Designing a nanobody against ferredoxin

The surface of this ferredoxin poses a problem of mixed chemistry. It is made largely of loops, in which acidic side chains lie among small hydrophobic ones. A binder has to cover the nonpolar groups without stripping water from carboxylates that it cannot supply with new partners. Nothing here has been tested at the bench: the structures and all changes in binding are computed predictions.

The target sequence is: MAFIVTDNCIKCKYTDCVEVCPVDCFYEGPNFLVIDPDECIDCALCEPECPAEAIFSEDELPADQVQFVELNAELAGKWPNITEKKDPLPDAEEWDGKPDKLQYLEK

The starting nanobody is: EVQLVESGGGLVQAGGSLRLFCAASGFTLSNYAVAWLRQAPGKRREWVALIDKGDILYYADSVKDRFTISRDNAKNTVSLQMNSLKPEDTAIYFCARYGPGKNKLWGQGTQVTVSS

The predicted pose of the binder on its target:
């Protein structure tokens, strides 16, 4: 099992979670983060650190977020590794909490 | 060729101890986070312990206070000291290195069997 970055991270990209990952399994796109499920060790350190509350264990994933399981795996294969915290996107607070942001994902 | 090789597995009675070793060849292990994971028959693989690049130690709750992970840079190895072993610790134990940019590498595993 792995942890999964879900919808609320889109357009926010706070990156607090990146700093606590002991195996550096986060990958970044223009407005989203993903976790490589093959590298994730299931330690749960990142989950409480996400200000957008967008990170879930695969076992506890909300039903409307299940599409992110394969999306994290796919994008982790395409996007560059991120190992250090960065500033949130400029409009993160505006977008934080808005539903159905997958349509805005930039690949 | 780069590889990890586990050793030290075997059969031990409940309450006993074993020490597992993970030896690296072809690269310097101290540059990587290294984890021990295990897989029992019919179960998902679960992580057991990790030592990160800064030598911070992490343990799964099920092994905390019984297992100790350590690194020996002179020998290019990581070891797992397993004390107070229980039958539920029976599994194939794997070591894995982790690094930025898809740098994960697995060993082939070593069997640990704990009898009552």
């Amino acid at each position: 099992m792995a942890f999964i970055v879900t919808d609320n991270c889109i357009k926010c990209k706070y990156t607090d979670c990146v700093e606590v990952c002991p195996v550096d399994c986060f990958y970044e796109g223009p407005n989203f983060l993903v976790i490589d499920p093959d590298e994730c060790i299931d330690c749960a350190l990142c989950e409480p650190e996400c200000p957008a509350e967008a990170i879930f264990s695969e076992d506890e994933l909300p039903a409307d977020q299940v599409q992110f399981v394969e999306l994290n795996a796919e994008l982790a294969g395409k996007w560059p590794n991120i190992t250090e915290k960065k500033d949130p996107l400029p409009d993160a607070e505006e977008w934080d909490g808005k539903p159905d942001k997958l349509q805005y994902l930039e690949k | 060729e780069v590889q990890l090789v586990e050793s030290g597995g075997g059969l031990v009675q409940a309450g006993g101890s074993l020490r597992l070793f993970c030896a690296a060849s072809g690269f310097t292990l101290s540059n990587y986070a290294v984890a021990w994971l295990r897989q029992a028959p019919g179960k998902r693989r679960e992580w057991v312990a990790l030592i990160d690049k800064g030598d911070i130690l992490y343990y799964a709750d099920s092994v905390k206070d019984r297992f100790t992970i350590s690194r020996d840079n002179a020998k290019n190895t990581v070891s797992l000291q397993m004390n107070s072993l229980k039958p539920e610790d029976t599994a194939i134990y794997f070591c894995a290195r982790y690094g930025p940019g898809k740098n994960k590498l697995w060993g082939q595993g070593t069997q640990v069997t704990v009898s009552s």

Residues are numbered sequentially along each chain, with no antibody numbering scheme. At the start, the binder's Trp47, Leu50, Tyr58 and Tyr98 lie across a patch formed by the target's Pro22, Val23, Ile41, Cys43 and Leu45. The binder's CDR3 loop also makes polar contacts through Gly101, Lys102 and Lys104. Each round makes its replacements in the running best and is compared with it.

Round 1. Changing glycine 101 to valine in CDR3 is expected to reduce affinity. The glycine backbone forms a hydrogen bond with the target's Asn81, whereas the valine variant has no reliably modelled position on the target. A branched side chain may crowd this spot or resist a backbone shape that glycine adopts easily. The starting design remains the running best.

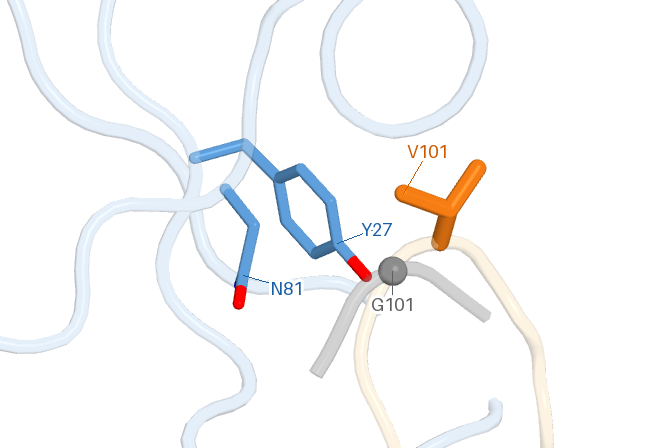
Glycine 101 to valine near the target's Tyr27 and Asn81, with the old side chain in gray, the new in orange and target residues in blue. Throughout, dashed lines are the polar contacts of just the one model drawn; a bond that most other predictions lack is treated as absent in the text.

Round 2. Aspartate 52 to asparagine in CDR2, together with tyrosine 98 to serine in CDR3, leaves predicted affinity about the same. Asp52 only grazes the target's Pro22, but Tyr98 rests against Val23, Glu39 and Ile41, a surface that serine is too small to cover. The variant's placement is uncertain, and the contacts do not explain why so little changes. Neither replacement is kept.

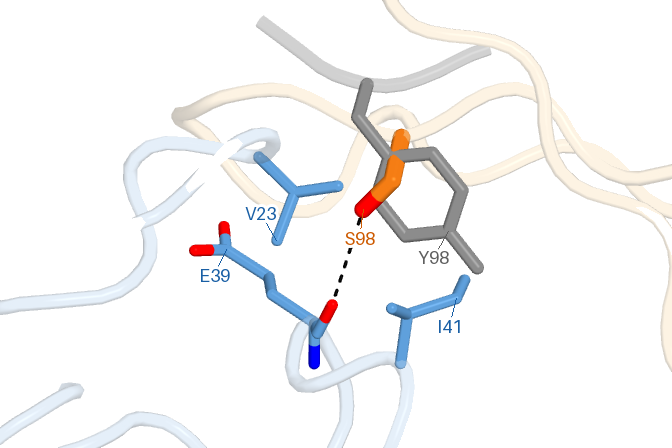
Tyrosine 98 to serine, shown with the target's Val23, Glu39 and Ile41.

Round 3. Two CDR3 replacements, tyrosine 98 to phenylalanine and lysine 102 to histidine, are together expected to enhance affinity. Phe98 keeps a ring against the target's Val23 and Ile41 while shedding the hydroxyl. Lys102 had a salt bridge to the target's Asp36; His102 instead hydrogen-bonds through its side chain to Asp36, Tyr27 and Glu39, and retains the bond to the Ala76 backbone. A compact ring that can donate and accept hydrogen bonds plausibly suits this polar cluster, though the gain cannot be assigned to either change alone. Both enter the running best.

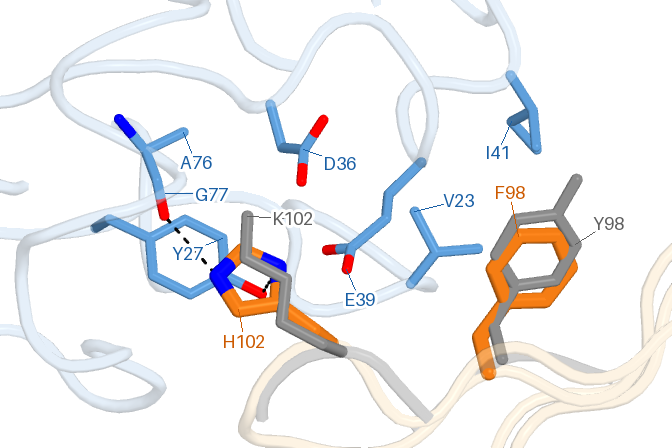
Tyrosine 98 to phenylalanine and lysine 102 to histidine among the target's Val23, Tyr27, Asp36, Glu39, Ile41 and Ala76.

Round 4. Proline 100 to lysine, in CDR3, is expected to enhance affinity. The contacts offer little explanation: proline brushes the target's Asn81 and Thr83, lysine brushes only Asn81, and the binder's His102 loses its side-chain bond to Glu39. A positive charge near an acidic protein may help, as may a less constrained backbone. Lys100 is carried forward.

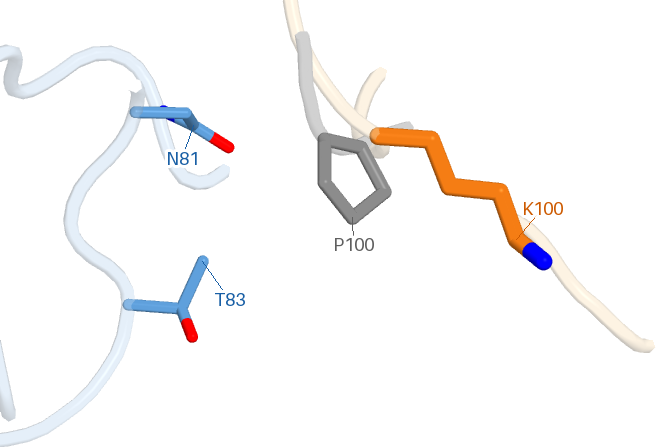
Proline 100 to lysine beside the target's Asn81 and Thr83.

Round 5. With phenylalanine 98 to leucine, a large reduction in affinity is expected. In the running best, the ring lies against the target's Val23, Glu39 and Ile41; with leucine, no dependable arrangement of the complex emerges. Leucine is also hydrophobic, so the ring's breadth and flatness probably matter. Phe98 stays.

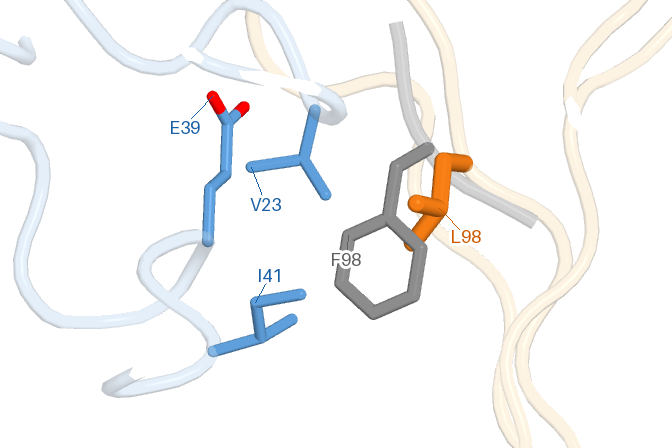
Phenylalanine 98 to leucine, with the target's Val23, Glu39 and Ile41.

Round 6. Aspartate 52 to phenylalanine is expected to reduce affinity sharply. The aspartate makes only glancing contact with the target's Pro22, and the variant cannot be placed with confidence. Although rings often stack well on proline, this CDR2 position may lack room for one. The replacement is dropped.

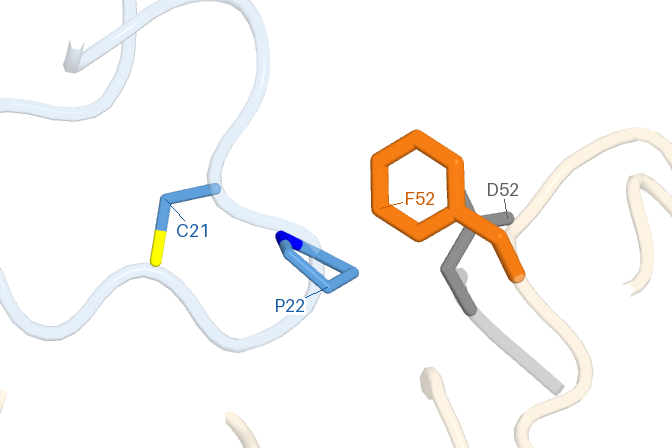
Aspartate 52 to phenylalanine near the target's Cys21 and Pro22.

Round 7. Replacing glycine 101 with tyrosine is expected to reduce affinity greatly. The backbone bond to the target's Asn81 can no longer be traced, since the whole binding arrangement becomes uncertain. Tyrosine lacks valine's branching next to the backbone, which suggests that the difficulty extends to bulky side chains generally. Gly101 is retained.

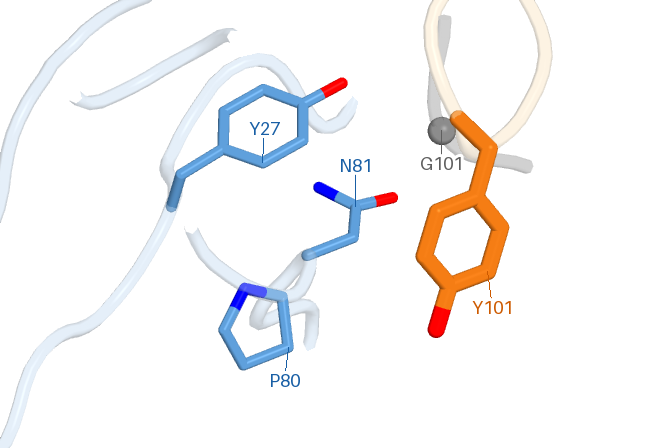
Glycine 101 to tyrosine, shown with the target's Tyr27, Pro80 and Asn81.

Round 8. Phenylalanine 98 to leucine, now paired with lysine 104 to histidine in CDR3, brings a large expected reduction in affinity. The pair alters both the ring on the target's Val23 and Ile41 and the lysine that bonds to the Asp38 backbone, and no trustworthy complex results. Leucine alone already causes a large loss, so we learn only that His104 does not rescue it. The running best is unchanged.

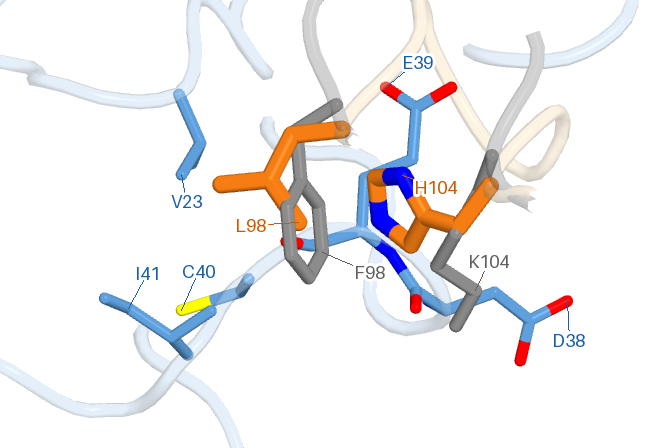
Phenylalanine 98 to leucine and lysine 104 to histidine, laid onto the earlier design's pose near the target's Val23, Asp38, Glu39 and Ile41.

Round 9. Glycine 99 to tyrosine and asparagine 103 to lysine, both in CDR3, are expected to reduce affinity substantially. Gly99 lightly touches the target's Val23 and Asn103 lightly touches Glu39, while the variant's position is unresolved. The ring may crowd Val23 or either change may reshape the loop, but their effects cannot be separated. Both are discarded.

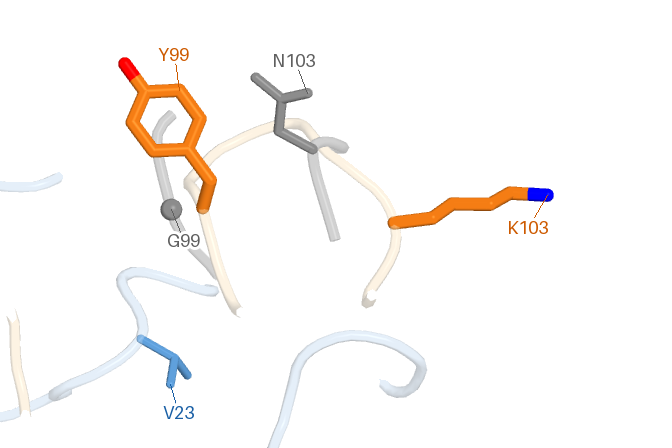
Glycine 99 to tyrosine and asparagine 103 to lysine, with the target's Val23.

Round 10. For alanine 33 to glycine in CDR1, combined with phenylalanine 98 to glutamine, predicted affinity falls steeply. Ala33 just reaches the target's Pro22 and Val23, whereas Phe98 covers Val23 and Ile41. The variant finds no convincing fit. Putting a polar amide on hydrophobic side chains is a likely cause, though losing the alanine methyl may contribute. Neither change survives.

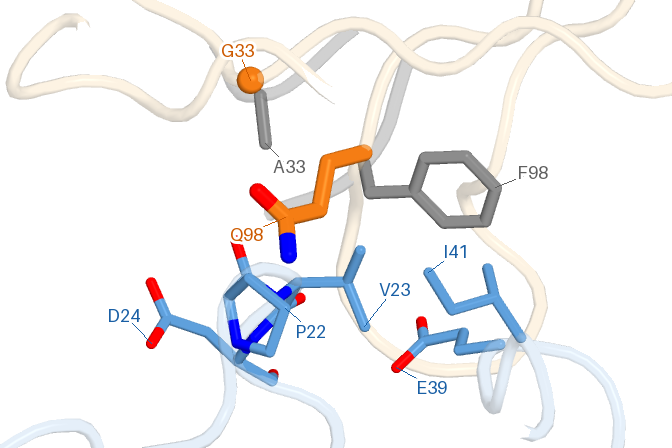
Alanine 33 to glycine and phenylalanine 98 to glutamine, superimposed on the earlier design's pose by the target's Pro22, Val23, Glu39 and Ile41.

Round 11. Histidine 102 to arginine with lysine 104 to isoleucine is expected to reduce affinity. Arg102 keeps the backbone bonds to the target's Tyr27 and Glu39, still bonds to the Ala76 backbone, and adds packing against Glu39 and Gly77. However, it loses histidine's side-chain bonds to Tyr27 and Asp36. Ile104 lies against Glu39 but cannot make lysine's bond to the Asp38 backbone. The added packing apparently fails to repay the lost polar contacts, with each replacement's share unknown. His102 and Lys104 remain.

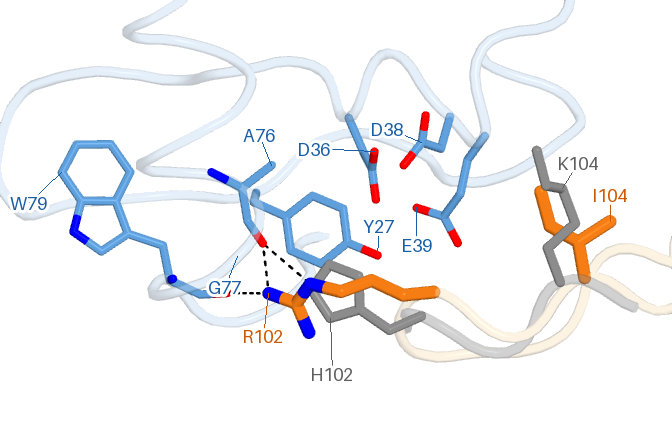
Histidine 102 to arginine and lysine 104 to isoleucine among the target's Tyr27, Asp36, Asp38, Glu39, Ala76 and Gly77.

Round 12. A large reduction in affinity is expected from leucine 50 to tyrosine in CDR2 plus phenylalanine 98 to glutamine. Leu50 sits on the target's Pro22, near the surface covered by Phe98, and the variant has no settled placement. Gln98 also features in the loss of round 10, so this says little about tyrosine itself. The pair is set aside.

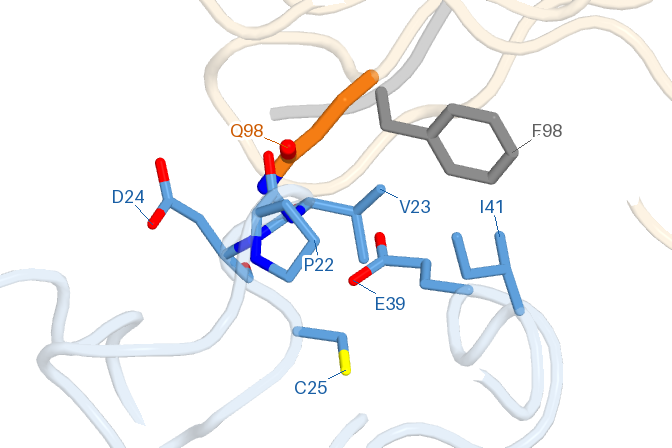
Phenylalanine 98 to glutamine, overlaid on the earlier design's pose with the target's Pro22, Val23, Glu39 and Ile41.

Round 13. Leucine 50 to tryptophan and lysine 104 to alanine are expected to reduce affinity severely. Tryptophan puts a much larger group where leucine meets the target's Pro22, and alanine removes the amine that bonds to the Asp38 backbone. Crowding, the missing bond or both could be responsible; the modelled complex is too uncertain to tell. The running best stands.

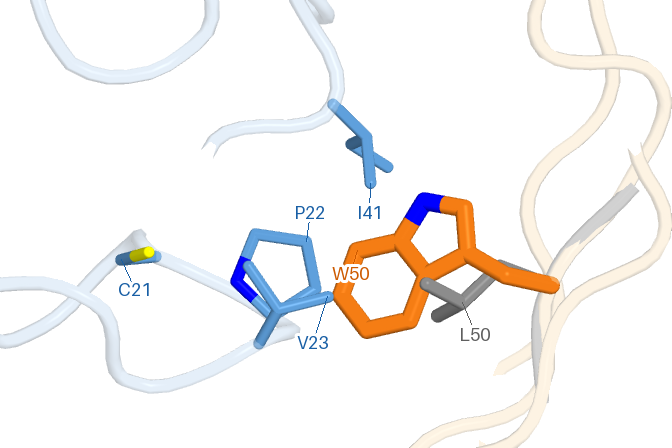
Leucine 50 to tryptophan, placed on the earlier design's pose near the target's Pro22, Val23 and Ile41.

Round 14. Glycine 101 to leucine is expected to reduce affinity by a wide margin. Again a design with a backbone bond to the target's Asn81 gives way to one that cannot be positioned reliably. Valine, tyrosine and leucine differ in shape yet all lose, suggesting that the loop needs glycine's small size or flexibility here. Glycine stays.

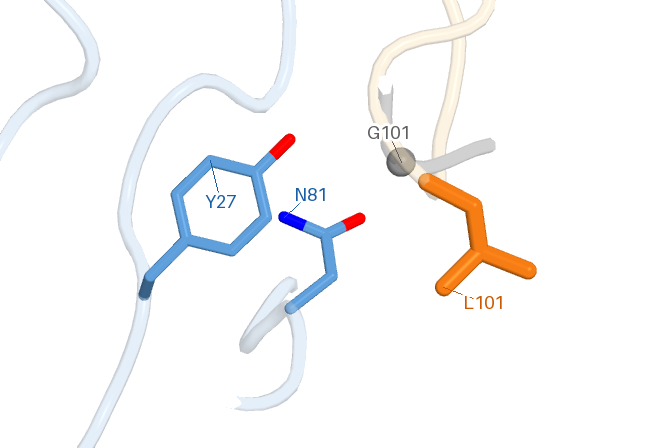
Glycine 101 to leucine beside the target's Tyr27 and Asn81.

Round 15. Leucine 50 to valine and glycine 54 to aspartate, both in CDR2, are expected to enhance affinity greatly. Valine preserves the contact with the target's Pro22, and the binder's framework Leu37 now reaches Ile41. The shorter side chain may let the surfaces settle closer. Asp54 makes no persistent contact with the target, nor did the glycine, but an indirect effect is possible, so the credit belongs to the pair. This becomes the running best.

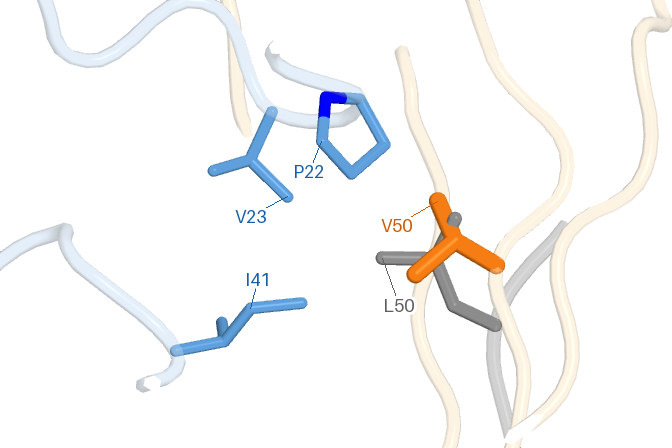
Leucine 50 to valine, with the target's Pro22, Val23 and Ile41.

Round 16. Phenylalanine 98 to valine carries a large expected reduction in affinity. The ring's packing against the target's Val23, Glu39 and Ile41 is replaced by no well-defined interface. Valine is smaller still than leucine and presumably cannot span this surface. Phe98 is kept.

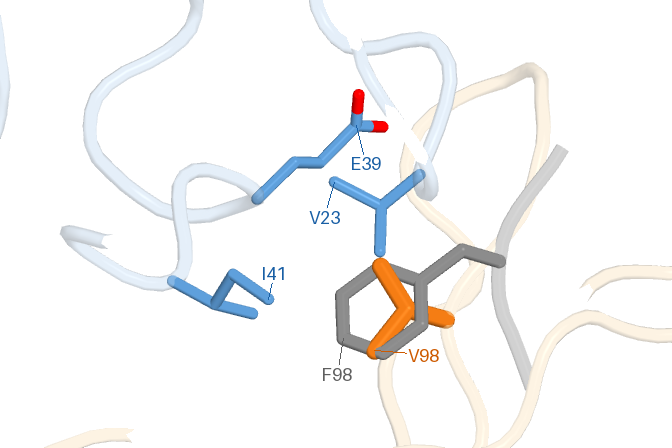
Phenylalanine 98 to valine near the target's Val23, Glu39 and Ile41.

The best design overall is that of round 15, carrying Val50, Asp54, Phe98, Lys100 and His102. Its interface is modelled with confidence, and its predicted affinity is far above that of the start.

The final sequence is: EVQLVESGGGLVQAGGSLRLFCAASGFTLSNYAVAWLRQAPGKRREWVAVIDKDDILYYADSVKDRFTISRDNAKNTVSLQMNSLKPEDTAIYFCARFGKGHNKLWGQGTQVTVSS

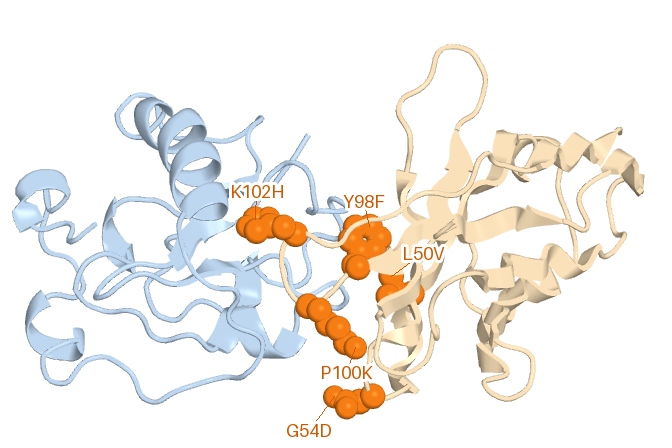
The final complex, with the target in pale blue, the binder in pale orange and the side chains that differ from the start as orange spheres.

For this target, the predictions favor a closely fitted hydrophobic core with polar contacts around it. The binder's Phe98 covers the target's Val23 and Ile41, Val50 and Tyr58 meet Pro22, and framework Leu37 and Trp47 also lie on Ile41. Position 98 appears to want an aromatic ring: every nonaromatic variant loses a reliable placement, although the serine-containing pair leaves predicted affinity about level. Position 50 does best with a compact hydrophobic side chain, a preference seen only in combined replacements.

On the polar side, the predictions favor histidine at binder position 102 to bond with the target's Tyr27 and Asp36, and lysine at 104 for the Asp38 backbone, again on evidence from paired changes. They also favor glycine at 101, whose backbone bonds to Asn81, and lysine over proline at 100. The binder's Lys53 adds a salt bridge to the target's Asp24, though it is never varied. What they disfavor is bulk at 101, a large ring at 52, probably large rings at 50 and 99, and trading the hydrogen bonds at 102 and 104 for extra packing.